Mutating a helical minibinder against a nuclear transport factor 2 family protein

The starting design is an 84-residue minibinder that lays its third helix across a largely helical surface of its target, a nuclear transport factor 2 family protein from Pseudomonadota.

Target sequence: MLTTIQSHSSTPAGLHPAVAPSLAKWHAMIDSQDLGGLGAITHPDVVFRSPIAFSPYHTAAALELALTTVLQVFEDFTYHRQLASDDGLSVVLEFSARVGDKNLKGIDFIRFDKAGKIVDFEVMVRPLSGLQALGAEMGARIGQPLSAYKAKLAQSPMD

Starting binder sequence: SMTKAEKLLREFGKTVREAKKDPKNRPKLVKKLIKISDKILAEGPSMNTLEMLHAKAFSAKIIAPKNPEAAELEKKVFKVIEEN

A model of the two together, with the target as the first chain:
Amino acid sequence: MLTTIQSHSSTPAGLHPAVAPSLAKWHAMIDSQDLGGLGAITHPDVVFRSPIAFSPYHTAAALELALTTVLQVFEDFTYHRQLASDDGLSVVLEFSARVGDKNLKGIDFIRFDKAGKIVDFEVMVRPLSGLQALGAEMGARIGQPLSAYKAKLAQSPMD
Amino acid sequence: SMTKAEKLLREFGKTVREAKKDPKNRPKLVKKLIKISDKILAEGPSMNTLEMLHAKAFSAKIIAPKNPEAAELEKKVFKVIEEN
């Protein structure tokens, strides 16, 4: 089954000047389903907050693994409303998608630093049945490596 | 300054992107990924570098789902993570 991704790119007002180009790159990567440029807009110490587990992941690797995998899981992914915080460094990107026969809505709540690098990436999803379907597919595909990344990094906090 | 392993990881990532864009040469590019991965592993990389190598090897498996060498590459790197 081919995954169709559409983005209705309207740039939210009030973006910090360094954020606007990074957000444009983000939309281009989603539109092309090619996350090869993710590293260029991501801080190496990025924090990823999944909608499934409360404890965050403190690795760019976890973010990359989760995002590349979820592009295989989501069908009919579409962005809708986009909002920016007062300082222009955080954005909320509302999306809809389907996992199997379960429709879901969610947000990508993304914070950038003043160099335009993603430093915090949080995903929230509703309703419960959609979140459960997403969690099952993501867990089956990457649950083991994601758990291993969290455990190893937490035991070696020093760079 | 980048370590040798970090420079090799950049080359690995570029090769994954090249493999995605070039189906005809993809099997050859997967063999190149294996060689780069072996060089990275020989450097005794940090856990952060090793996890990033694994995430990119996982992406290579997605790109080449019927290539057993891509699947074996991903498993090998993950096993090193589990053993450290």
């Amino acid at each position: 089954m081919l995954t169709t991704i559409q983005s209705h790119s309207s740039t939210p007002a009030g973006l910090h000047p360094a954020v606007a180009p990074s957000l444009a790159k983000w939309h281009a990567m989603i539109d092309s389903q090619d996350l090869g440029g993710l590293g260029a807009i991501t801080h190496p110490d990025v924090v990823f907050r999944s909608p499934i587990a409360f404890s965050p992941y403190h690795t760019a690797a976890a973010l990359e693994l989760a995002l590349t995998t979820v592009l295989q899981v989501f069908e009919d992914f579409t962005y809708h409303r986009q909002l920016a915080s007062d300082d222009g460094l955080s954005v909320v990107l509302e999306f809809s998608a389907r996992v199997g026969d379960k429709n879901l809505k969610g947000i990508d709540f993304i914070r950038f630093d003043k160099a335009g690098k993603i430093v915090d990436f949080e995903v929230m999803v509703r309703p419960l049945s959609g979140l459960q379907a997403l969690g099952a597919e993501m867990g089956a595909r990457i649950g083991q490596p994601l758990s291993a990344y969290k455990a190893k990094l937490a035991q070696s906090p020093m760079d | 300054s980048m370590t040798k392993a970090e420079k090799l990881l950049r080359e690995f990532g570029k090769t994954v992107r090249e493999a995605k864009k070039d189906p005809k040469n993809r099997p050859k590019l997967v063999k190149k990924l294996i060689k780069i991965s072996d060089k990275i592993l020989a450097e005794g990389p940090s856990m952060n570098t090793l996890e990033m190598l694994h995430a990119k090897a996982f992406s290579a498996k997605i790109i080449a789902p019927k290539n057993p060498e891509a699947a074996e590459l991903e498993k090998k790197v993950f096993k090193v993570i589990e053993e450290n």

Along that helix, binder residues from Met47 to Ile62 meet two stretches of the target, Ala60 to Gln72 and Ile142 to Lys152. The binder's first helix reaches a target loop at Gln33 and Gly36, and its fourth lies near target Gln144. All structures and effects on binding described here are computed predictions, not laboratory measurements. Each variant carries one binder mutation and is compared with the current lead, the best design up to that point.

1. The first variant, p.Ser59Arg, replaces a third-helix serine that only grazes target Thr68. Predicted affinity is much higher, and the variant becomes the current lead. Arg59 lies against target Leu35 and Thr68 and forms a salt bridge with Glu64, while binder Ala55 and Phe58 gain contact with target Glu64 and Thr68, respectively. Arginine probably suits this site because its long stem covers nonpolar surface while its charged tip reaches the acid.

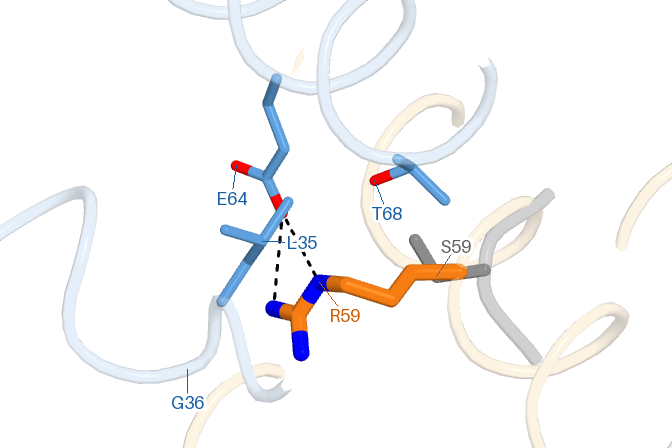
Mutation p.Ser59Arg beside target Leu35, Gly36, Glu64 and Thr68, with the old side chain gray, the new one orange and target residues blue. These views use one predicted model apiece and draw its polar contacts as dashes; the text goes by what most predictions agree on, which may be fewer bonds.

2. In the first helix, p.Arg17Asp reverses the charge of a residue resting on target Gly36. The variant ranks higher and takes over as lead, retaining Arg59. Asp17 touches the same glycine, so the contacts do not explain the gain.

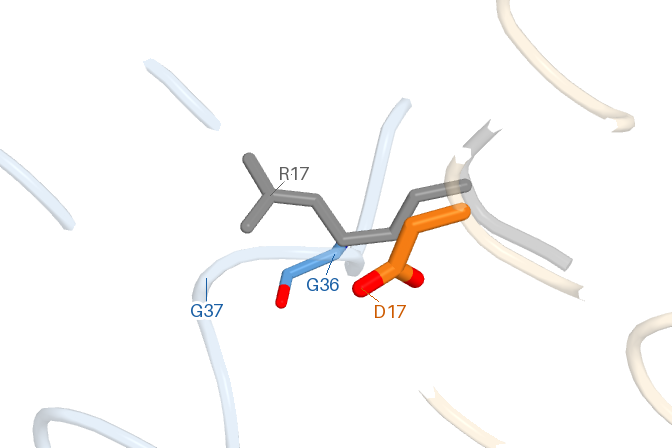
Mutation p.Arg17Asp near target Gly36 and Gly37.

3. Mutation p.His54Arg alters a third-helix histidine that touches target Pro145 and Tyr149 and hydrogen-bonds to the tyrosine. Predicted binding is greatly reduced. No reliable binding arrangement emerges, possibly because a long, charged chain cannot reproduce the fit of a compact polar ring.

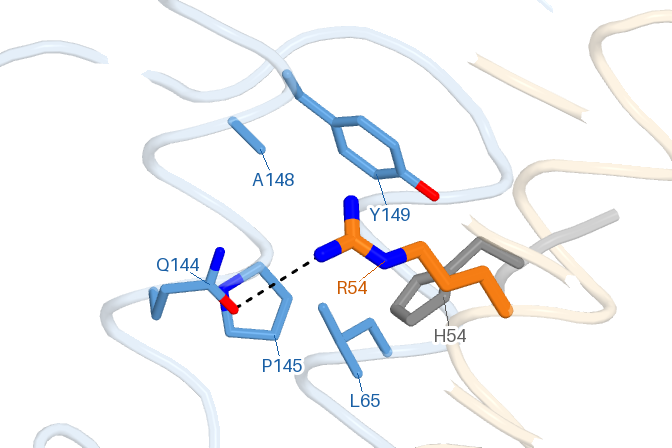
Mutation p.His54Arg with target Leu65, Gln144, Pro145, Ala148 and Tyr149.

4. With p.Arg59Gly, the binder gives up the side chain that spans target Leu35, Glu64 and Thr68. The modelled interface deteriorates sharply. Gly59 makes no consistent contact, binder Phe58 and Ile62 lose target Thr68, and binder Asp17 leaves target Gly36. The arginine appears to steady its neighbours, and glycine may also weaken the helix.

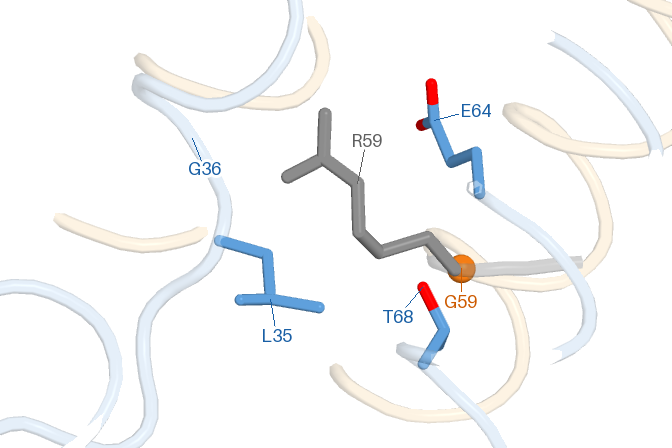
Mutation p.Arg59Gly beside target Leu35, Gly36, Glu64 and Thr68.

5. Binder Lys56, in the third helix, forms a salt bridge with target Glu64; p.Lys56Asn substitutes a shorter, neutral amide. The variant ranks far lower. Its position on the target is uncertain, which suggests that the charge pair helps to locate the helix.

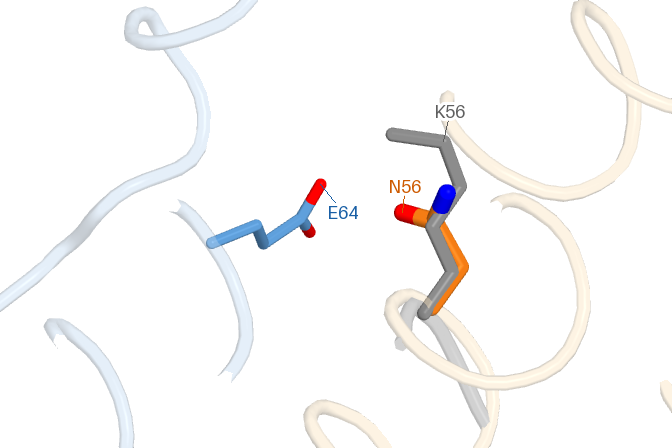
Mutation p.Lys56Asn, overlaid on the earlier design's pose, with target Glu64.

6. Next, p.Ala55Val enlarges a residue that sits against target Ala61 and Glu64 and hydrogen-bonds through its backbone to Tyr149. Predicted affinity is lower. Valine adds contact with target Leu65 and Tyr149, but the backbone bond disappears. Binder Arg59 and Ile62 lose target Leu35 and Thr68, respectively, and binder Asp17 leaves Gly36 and lies near the like-charged target Asp34. The branched side chain probably nudges the helix out of place.

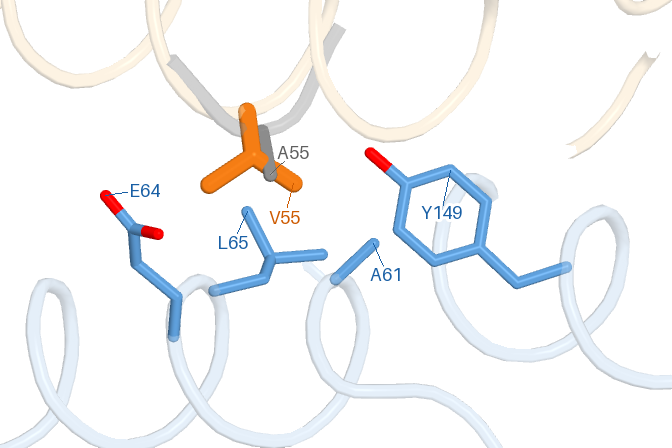
Mutation p.Ala55Val among target Ala61, Glu64, Leu65 and Tyr149.

7. Mutation p.Lys56Glu puts an acid in place of the lysine paired with target Glu64. Predicted binding is severely reduced, and the complex cannot be modelled with confidence. Repulsion may contribute, but neutral asparagine also fares badly, so loss of the long, positive side chain is the simpler explanation.

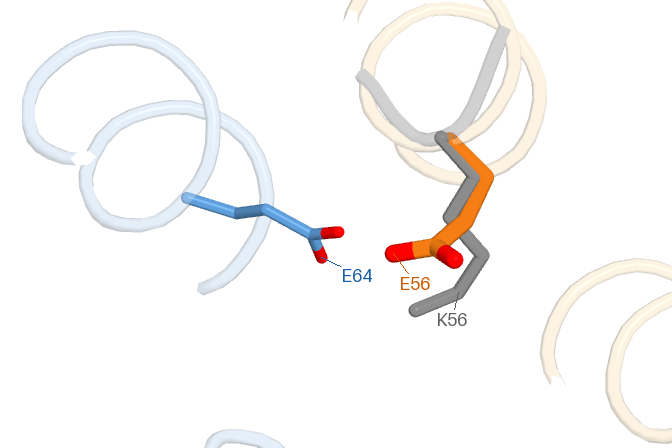
Mutation p.Lys56Glu, superimposed on the earlier design's pose, with target Glu64.

8. Variant p.Arg59Ser restores the original serine, now alongside binder Asp17, in place of the arginine touching target Leu35, Glu64 and Thr68. It ranks far below the current lead. Serine scarcely reaches Thr68, and binder Ala55 and Phe58 lose the contacts they gained in the first variant. Binder Asp17 again loses target Gly36 and lies near Asp34. Serine seems too short to bridge this site.

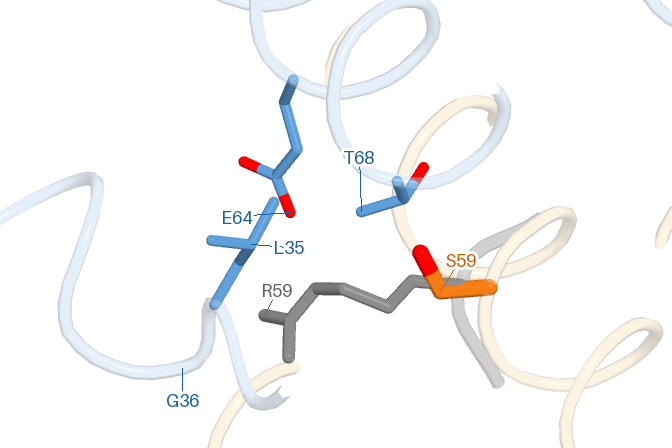
Mutation p.Arg59Ser beside target Leu35, Gly36, Glu64 and Thr68.

9. In the fourth helix, p.Phe78His changes a ring that covers target Gln144, Pro145 and Ala148. The modelled interface deteriorates markedly. Histidine keeps Gln144 and Pro145 but misses Ala148, suggesting that this patch needs the larger, more hydrophobic ring.

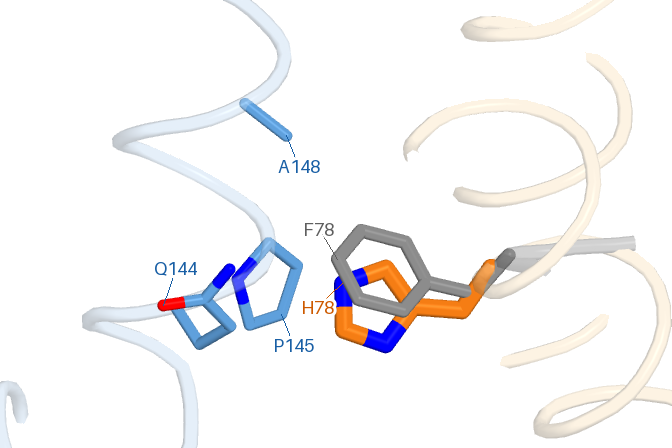
Mutation p.Phe78His against target Gln144, Pro145 and Ala148.

10. Mutation p.Arg59Tyr offers an aromatic ring to target Leu35, Glu64 and Thr68 instead of arginine. Predicted affinity is much lower. No dependable model of the complex results. Taken with glycine and serine, this implies that bulk is insufficient and that flexible reach and positive charge matter.

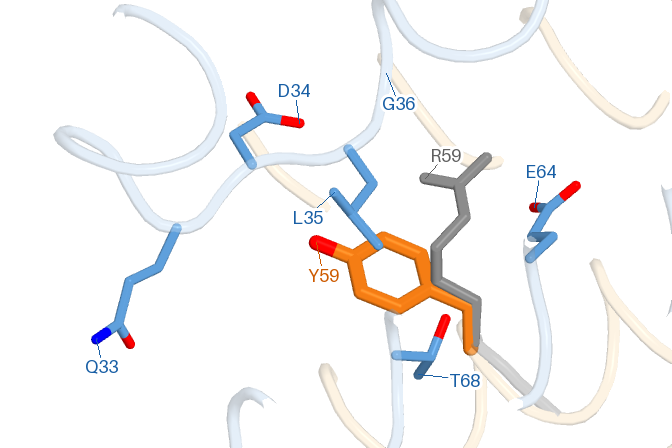
Mutation p.Arg59Tyr, placed on the earlier design's pose, with the target loop from Gln33 to Gly36, plus Glu64 and Thr68.

11. Binder Phe58, in the third helix, contacts target Leu65, Thr68 and Ile142; p.Phe58Val makes it smaller while keeping it nonpolar. The variant ranks far lower. Valine retains only Leu65. Binder Ala55 gains target Leu65, and binder Arg59 trades target Leu35 for a salt bridge with Asp34, while binder Asp17 and Lys20 lose their links to target Gly36 and Gln33. An underfilled site probably lets the binder shift.

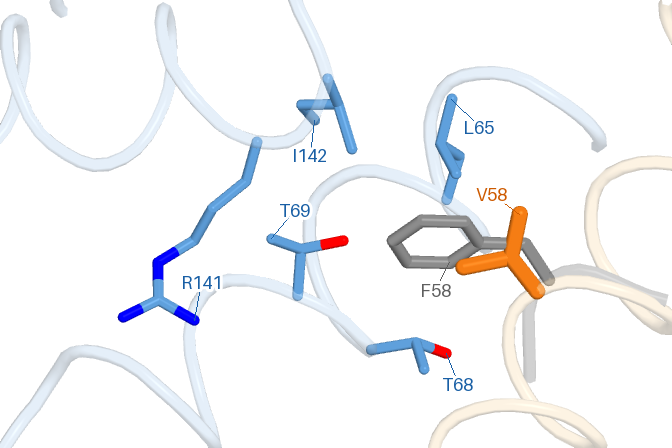
Mutation p.Phe58Val among target Leu65, Thr68, Thr69, Arg141 and Ile142.

12. With p.His54Phe, a nonpolar ring replaces the histidine that lies against target Pro145 and hydrogen-bonds to Tyr149. Predicted binding is strongly reduced. The binder has no well-defined placement. Since phenylalanine lacks a polar group and arginine lacks a ring, the site may require histidine's combination of shape and hydrogen bonding.

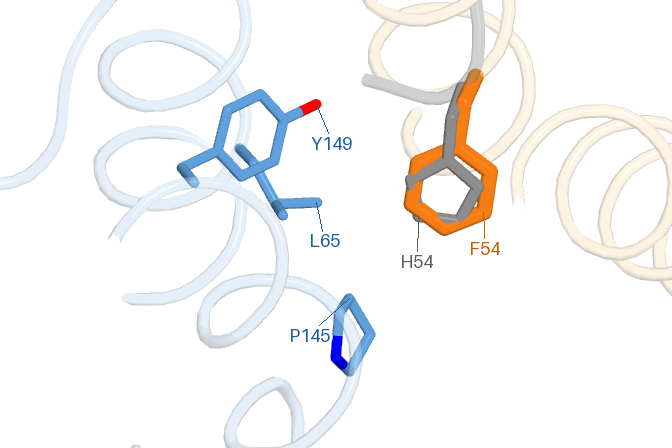
Mutation p.His54Phe with target Leu65, Pro145 and Tyr149.

13. Early in the third helix, p.Glu51Ile replaces an acid that touches target Tyr149 and hydrogen-bonds to it through the backbone. The modelled interface improves, and this variant becomes the lead. Although that bond is no longer seen, Ile51 nestles against target Tyr149 and Leu153, and binder Glu82 gains a backbone hydrogen bond to target Lys152. A hydrophobic side chain probably suits the tyrosine and leucine better than a carboxylate does.

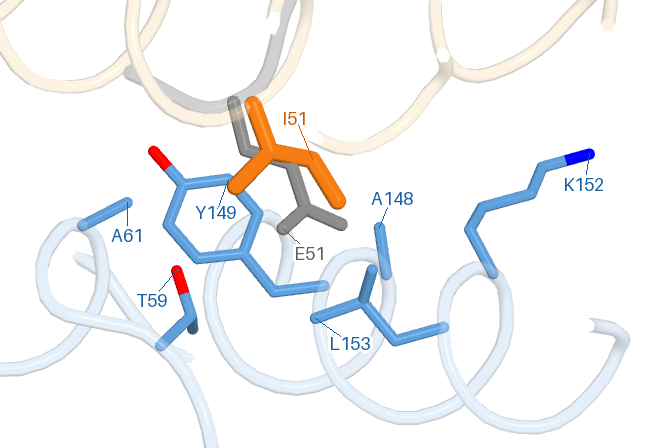
Mutation p.Glu51Ile near target Thr59, Ala61, Ala148, Tyr149, Lys152 and Leu153.

14. Mutation p.Glu82Leu changes a fourth-helix residue that hydrogen-bonds to target Gln144 and, through its backbone, to Lys152. Predicted binding is essentially unchanged, so the lead keeps Glu82. Leucine preserves the backbone bond and loses the one to Gln144, which therefore seems to contribute little.

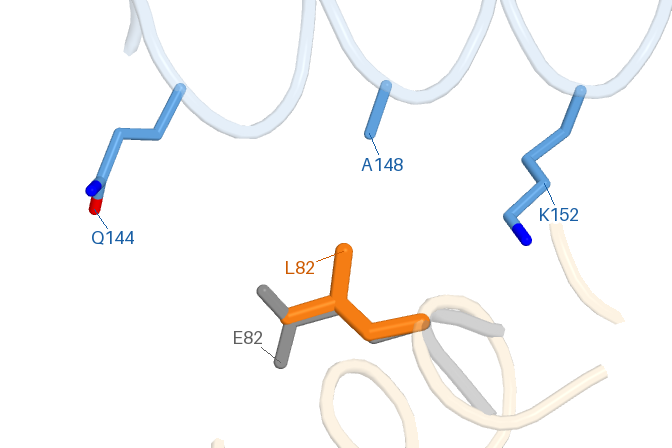
Mutation p.Glu82Leu near target Gln144, Ala148 and Lys152.

15. Variant p.Phe58Met puts a flexible nonpolar chain where the ring meets target Leu65, Thr68 and Ile142. Predicted affinity is lower. Like valine, methionine keeps only Leu65, and binder Lys21, Ala55 and Arg59 lose target Asp34, Glu64 and Leu35, respectively. The breadth of the ring appears to matter as well as its hydrophobicity.

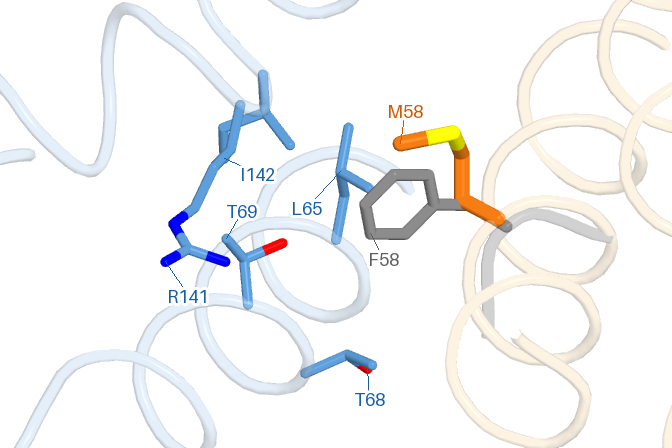
Mutation p.Phe58Met among target Leu65, Thr68, Thr69, Arg141 and Ile142.

The best design overall is variant 13, which combines p.Ser59Arg, p.Arg17Asp and p.Glu51Ile. It ranks far higher than the starting design, and its interface is modelled with confidence.

Final binder sequence: SMTKAEKLLREFGKTVDEAKKDPKNRPKLVKKLIKISDKILAEGPSMNTLIMLHAKAFRAKIIAPKNPEAAELEKKVFKVIEEN

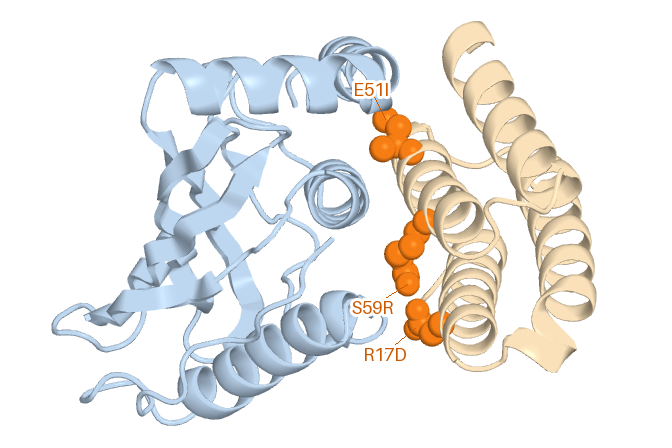
The final complex, with the target pale blue, the binder pale orange and the side chains that differ from the start shown as orange spheres.

Against this target, the predictions favor an interface carried by the binder's third helix, with long, positive side chains at binder positions 56 and 59 paired with target Glu64. They favor phenylalanine at binder position 58, across target Leu65, Thr68 and Ile142, and at 78, over target Pro145 and Ala148. Around target Tyr149, they prefer histidine at binder position 54, a small alanine at 55 and a hydrophobic isoleucine at 51 that also reaches target Leu153. At the edges, binder position 17 does better with aspartate than arginine, for unclear reasons, and 82 accepts glutamate or leucine. The changes to avoid are removing either positive charge facing target Glu64, giving up either phenylalanine ring, replacing the histidine with arginine or phenylalanine, and crowding binder position 55.